Antibody Fv variants against the RNA-binding protein KhpA

Target, bacterial KhpA: MVTMEEELIAYIARALVDRPGEVTVTKSPGEGLEILQLRVASEDVGKVIGKHGRIARALRTLLSASAHASQTRYALEIID

Starting Fv, numbered sequentially along each chain: VH: QVQLKQSGPGLVQPSQSLSITCTVSGFPLKDYAVHWVRQSPGKGLEWLGVILGRGTKFYNTPFTSRLSINKDNSKSQVFFKMNSLQSNDTAIYYCARFVYYNIGSGDYWGQGTLVTVSA VL: DILLTQSPVILSVSPGERVSFSCRASQSVFNLLHWYQQRTNGSPRLLIKYASFRTSGIPSRFSGSGSGTDFTLSINSVESEDIADYYCQQNDSWSLTFGAGTKLELK

All structures and binding effects described here are predicted by computation, and none is measured in a laboratory.

The first candidate makes two replacements in the starting design, heavy Thr56→Asp and light Tyr50→Phe. It is predicted to be a worse binder than this parent, which is kept. Heavy Thr56 rests against target Val45 and hydrogen-bonds to target Asp80. Aspartate loses these contacts and brings its negative charge close to Asp80, while light Phe50 keeps target Leu33 and adds Ile35. Repulsion is a plausible cause, though the replacements are not tested separately.

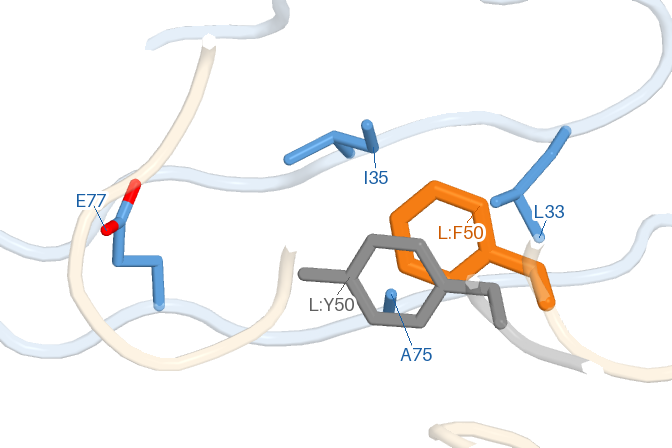
Light Tyr50→Phe near target Leu33, Ile35, Ala75 and Glu77, with the old side chain gray, the new one orange and target residues blue. Only one of the repeated predictions is pictured each time, with dashes for its possible hydrogen bonds; the text follows the consensus of the predictions, so the two can differ.

Next come heavy Arg54→Glu and light Asp92→Tyr. Predicted affinity is greatly reduced, and the parent stays. Heavy Arg54 lies against target Arg39, despite their like charges, and hydrogen-bonds with target Asp80. Light Asp92 forms a salt bridge with target Arg57. The candidate cannot be placed reliably on the target, so its contacts are unknown and neither replacement can be singled out.

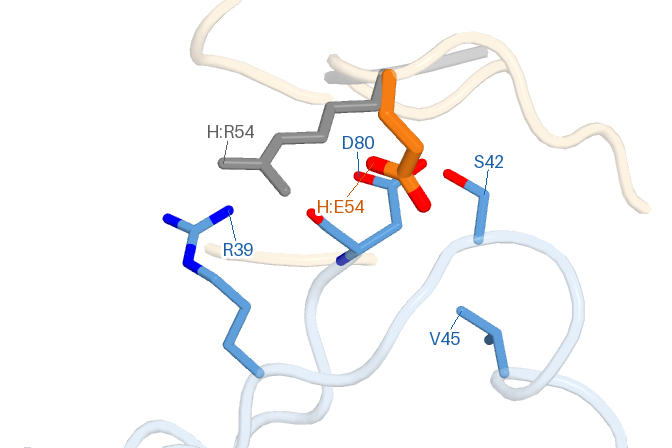
Heavy Arg54→Glu, laid onto the parent's pose, with target Arg39, Ser42, Val45 and Asp80.

With heavy Leu52→Glu alone, computed affinity falls, and the replacement is dropped. Leucine packs against target Asp80, whereas glutamate sets one carboxylate near another. Heavy Arg54, Gly55 and Thr56 lose backbone hydrogen bonds to Asp80, and a new hydrogen bond from heavy Tyr100 to target Ser28 apparently does not compensate. Repulsion seems to unsettle the CDR-H2 loop as a whole.

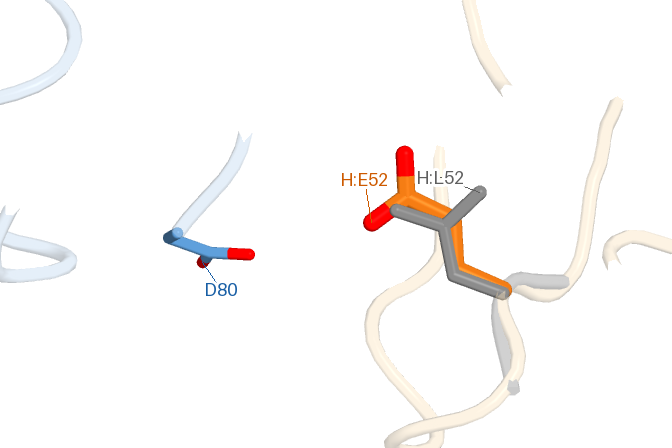
Heavy Leu52→Glu beside target Asp80, with the parent laid onto the new pose.

Heavy Arg54→Glu is now paired with light Ser28→Tyr. The effect on modelled target engagement is a large loss, so the parent stands. In the parent, the backbone of light Ser28 hydrogen-bonds to target Arg57, but the candidate gives no trustworthy pose for comparison. Suspicion falls on the recurring glutamate, which could repel target Asp80, although it is never tested alone.

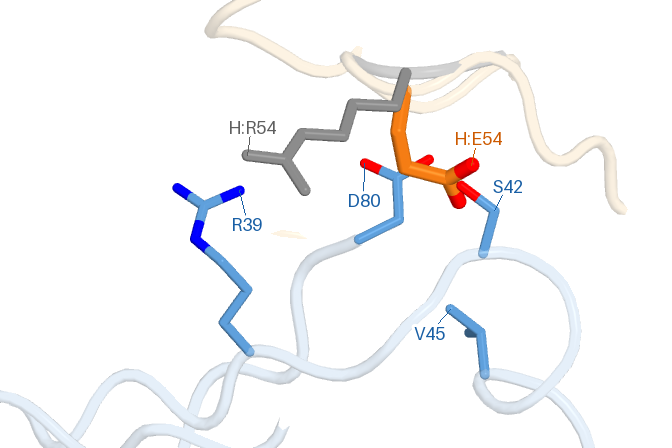
Heavy Arg54→Glu among target Arg39, Ser42, Val45 and Asp80, with this candidate superposed on the parent's pose.

Heavy Ile103→Leu with light Phe30→Trp seems to leave predicted affinity intact, and neither is adopted. Both isomers at heavy 103 only graze target Glu77. Light Phe30 lies along a target helix at Arg57, Thr61 and Ser64, while tryptophan retains just Thr61. The larger ring evidently finds no additional surface to cover.

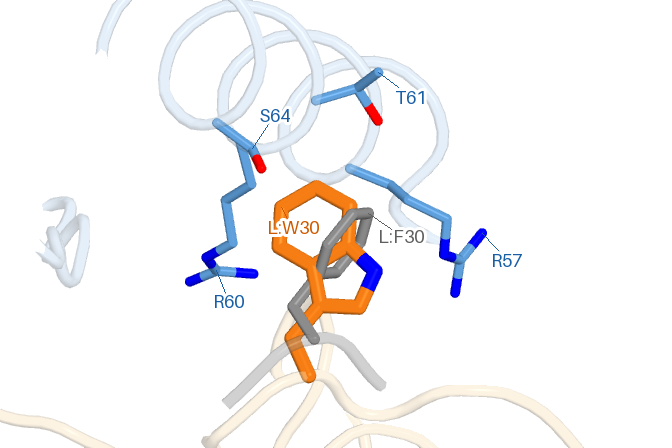
Light Phe30→Trp with target Arg57, Arg60, Thr61 and Ser64.

After heavy Gly55→Ala, the binder is expected to hold the target about as tightly as the parent, which remains in place. The glycine backbone hydrogen-bonds to target Asp80, whereas alanine hardly reaches it. The contacts do not explain why this loss costs nothing evident.

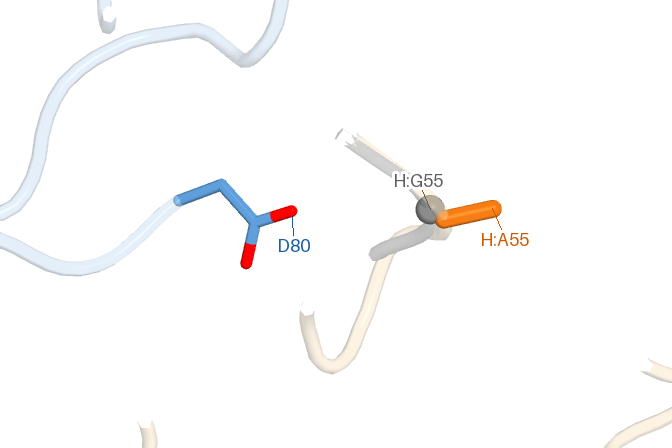
Heavy Gly55→Ala next to target Asp80.

The heavy Thr56→Ala candidate is predicted to be a better binder and becomes the parent. Alanine gives up the side-chain hydrogen bond to target Asp80 and the contact with Val45, but keeps the backbone bond and packs against Ser42 and Asp80. Light Phe30 slips off target Arg57. The threonine hydroxyl is thus dispensable, and a small, uncharged side chain may let the loop sit more comfortably.

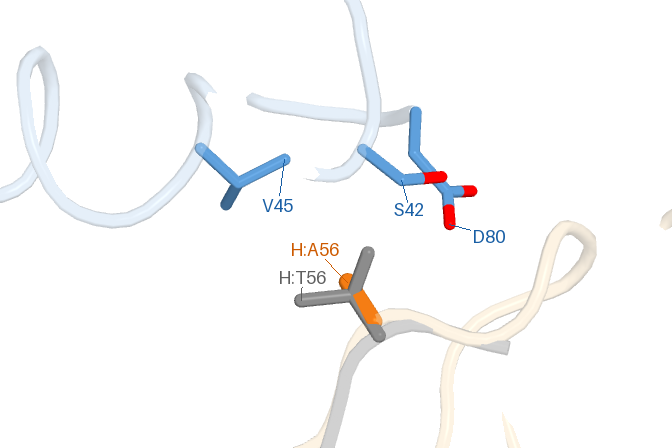
Heavy Thr56→Ala with target Ser42, Val45 and Asp80.

Computed affinity after light Leu32→Tyr is improved, and this replacement is carried forward too. Leucine merely leans on target Arg60. Tyrosine packs against both Arg60 and Ala75 and hydrogen-bonds to Arg60 and the backbone of Leu76. Elsewhere, heavy Arg54 gains a backbone bond to target Ser42, while heavy Ile103 leaves target Ala75 and Leu76. The gain probably comes from a ring long enough to span the target's helix and strand, tipped with a hydroxyl that finds polar partners.

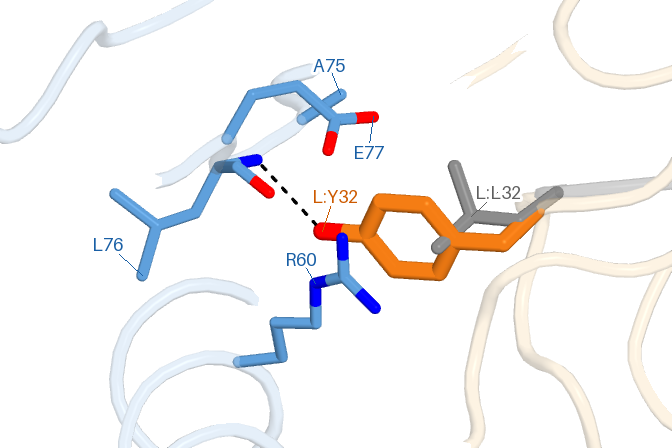
Light Leu32→Tyr with target Arg60, Ala75, Leu76 and Glu77.

With heavy Gly104→Tyr and light Tyr50→Arg, modelled affinity drops, leaving the parent unchanged. In this parent, light Tyr50 covers target Leu33, Ile35 and Ala75 and hydrogen-bonds to Glu77. Arginine trades all this for a salt bridge to target Glu31, and light Tyr32 loses its hydrogen bond to Arg60. Heavy Tyr104 only skims the target. A salt bridge to a loop is probably poor payment for uncovering a hydrophobic patch, though the heavy replacement may also contribute.

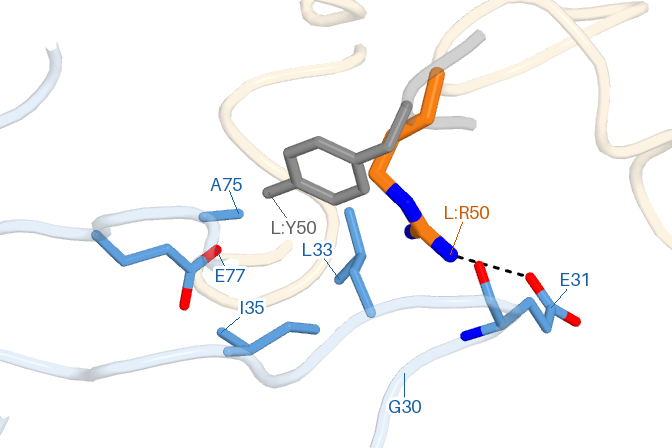
Light Tyr50→Arg with target Gly30, Glu31, Leu33, Ile35, Ala75 and Glu77.

The next candidate combines heavy Arg54→His and light Phe53→Glu. Predicted engagement is far below that of the parent, and both are discarded. Histidine touches target Ser42 and Asp80 but lacks the arginine's hydrogen bonds, and neighboring heavy Gly55 loses its bond to Asp80. Light Glu53 meets target Gly30 instead of Gly32 and Leu33, the phenylalanine's partners. Separate parts of the interface are disturbed at once, so the loss could come from either or both.

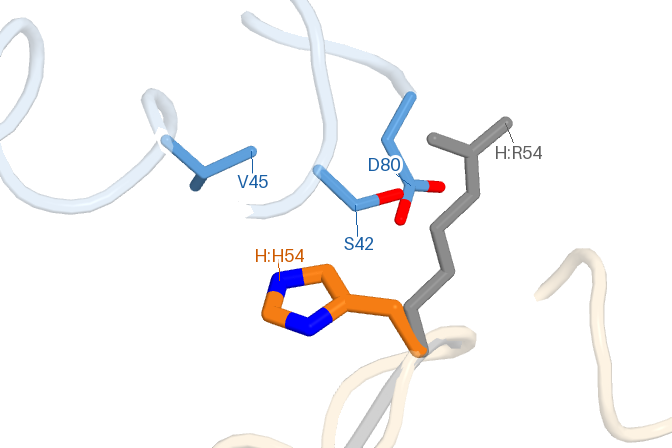
Heavy Arg54→His with target Ser42, Val45 and Asp80, the parent laid onto the new pose.

Heavy Tyr100→Ile appears to leave computed affinity where it is and is not retained. Tyrosine packs against target Ile35, while isoleucine only brushes Ile35 and Glu77. This ring probably contributes little to the interface.

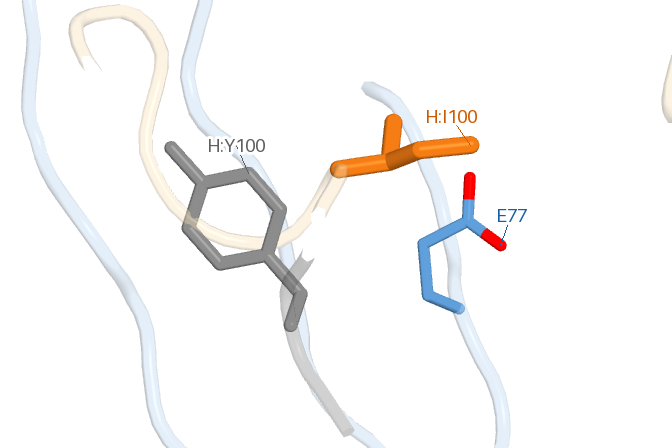
Heavy Tyr100→Ile near target Glu77, with the parent superposed on the new pose.

After heavy Leu52→Gln and heavy Phe58→Met, the predicted hold is about as tight as before, and the parent is kept. Glutamine exchanges target Val45 for Ile79, stays against Asp80 and hydrogen-bonds to its backbone. Methionine keeps target Ile49 but loses Val45 and Gly46, so gains and losses may cancel. The contrast with glutamate at heavy 52, which has nearly the same shape, points to charge as the earlier problem.

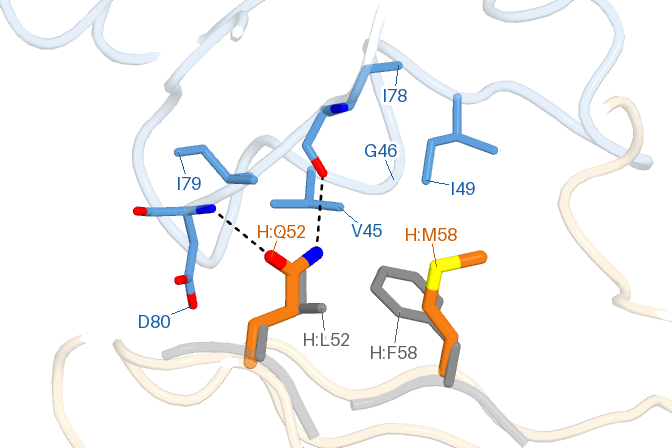
Heavy Leu52→Gln and Phe58→Met with target Val45, Gly46, Ile49, Ile78, Ile79 and Asp80.

The light Ser52→Glu candidate is modelled to be as good a binder as the parent and does not displace it. A hydrogen bond to target Arg73 becomes a salt bridge. The cost of stripping water from the charges may offset their attraction.

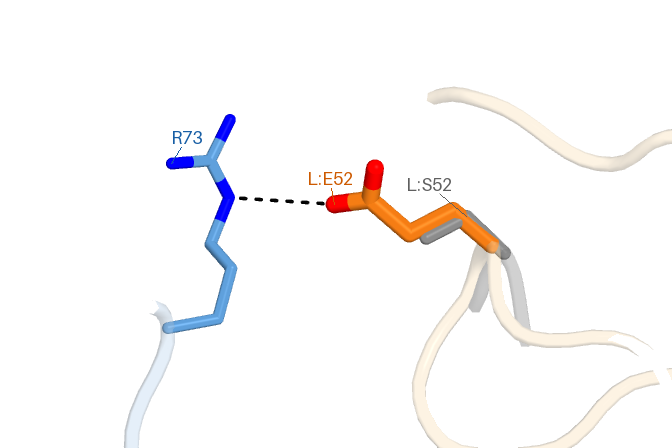
Light Ser52→Glu beside target Arg73.

Predicted affinity after light Asp92→Phe and light Trp94→Gly is improved, making this candidate the parent. Aspartate's salt bridges to target Arg57 and Arg60 give way to a ring packed against both, and the backbone bond to Arg60 survives. Glycine largely abandons the tryptophan's contact with target Ile49. Light Ser93 now meets Arg57, while light Ser28 and Phe30 let go of it. Arginine's flat guanidinium group and long aliphatic stem can suit an aromatic partner, and removing tryptophan may let CDR-L3 settle, but the two effects cannot be separated. The earlier loss with tyrosine at light 92 may therefore owe more to the accompanying heavy Arg54→Glu.

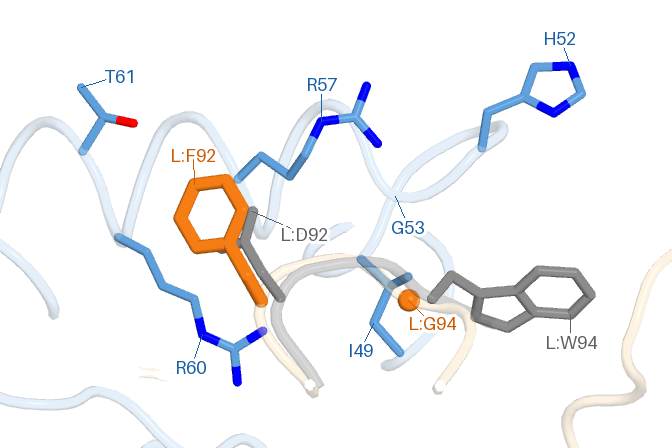
Light Asp92→Phe and Trp94→Gly with target Ile49, His52, Gly53, Arg57, Arg60 and Thr61.

With heavy Leu52→Phe and heavy Tyr100→Phe, computed affinity stays about level, and the parent is retained. Heavy Phe52 adds target Ile79 to the contacts with Val45 and Asp80, but heavy Phe58 loses Val45 and Gly46, perhaps cancelling the gain. At heavy 100, either ring rests on target Glu77, suggesting that the hydroxyl matters little.

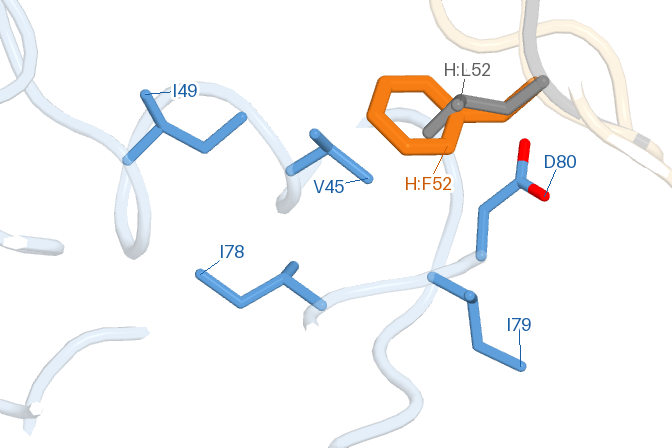
Heavy Leu52→Phe with target Val45, Ile49, Ile78, Ile79 and Asp80.

The best design overall carries heavy Thr56→Ala and light Leu32→Tyr, Asp92→Phe and Trp94→Gly. It is predicted to bind far better than the starting Fv, with a confidently modelled interface.

Its sequences are: VH: QVQLKQSGPGLVQPSQSLSITCTVSGFPLKDYAVHWVRQSPGKGLEWLGVILGRGAKFYNTPFTSRLSINKDNSKSQVFFKMNSLQSNDTAIYYCARFVYYNIGSGDYWGQGTLVTVSA VL: DILLTQSPVILSVSPGERVSFSCRASQSVFNYLHWYQQRTNGSPRLLIKYASFRTSGIPSRFSGSGSGTDFTLSINSVESEDIADYYCQQNFSGSLTFGAGTKLELK

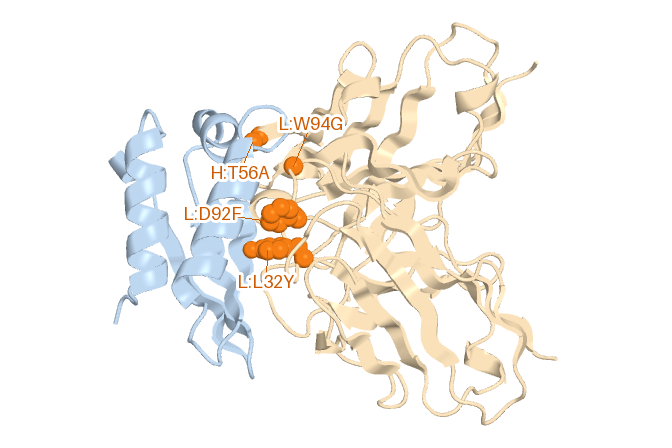
The whole final complex, with the target pale blue, the binder pale orange and side chains that differ from the start as orange spheres.

The predictions favor a binder that wraps target Asp80 in backbone hydrogen bonds from heavy 53 to 56. That means a small, neutral alanine at heavy 56, an uncharged residue at heavy 52 and no acids in this stretch. Heavy Arg54 is best kept, since every candidate replacing it is predicted to bind far worse, albeit always with a second replacement. Nearby, heavy Phe58 supplies hydrophobic cover for target Val45 and Ile49.

On the light chain, the predictions favor aromatic side chains: tyrosine at 32 to link target Arg60 with Ala75 and Leu76, tyrosine at 50 over target Leu33 and Ile35 with its hydroxyl available to Glu77, and phenylalanine at 53 beside Leu33. Target Arg57 and Arg60 are well served by phenylalanine at light 92, at least together with glycine at light 94. Charged replacements for the rings at light 50 and 53 are best avoided, though that evidence also comes from paired changes. A salt bridge to target Arg73, or a larger ring at light 30, brings no evident predicted benefit.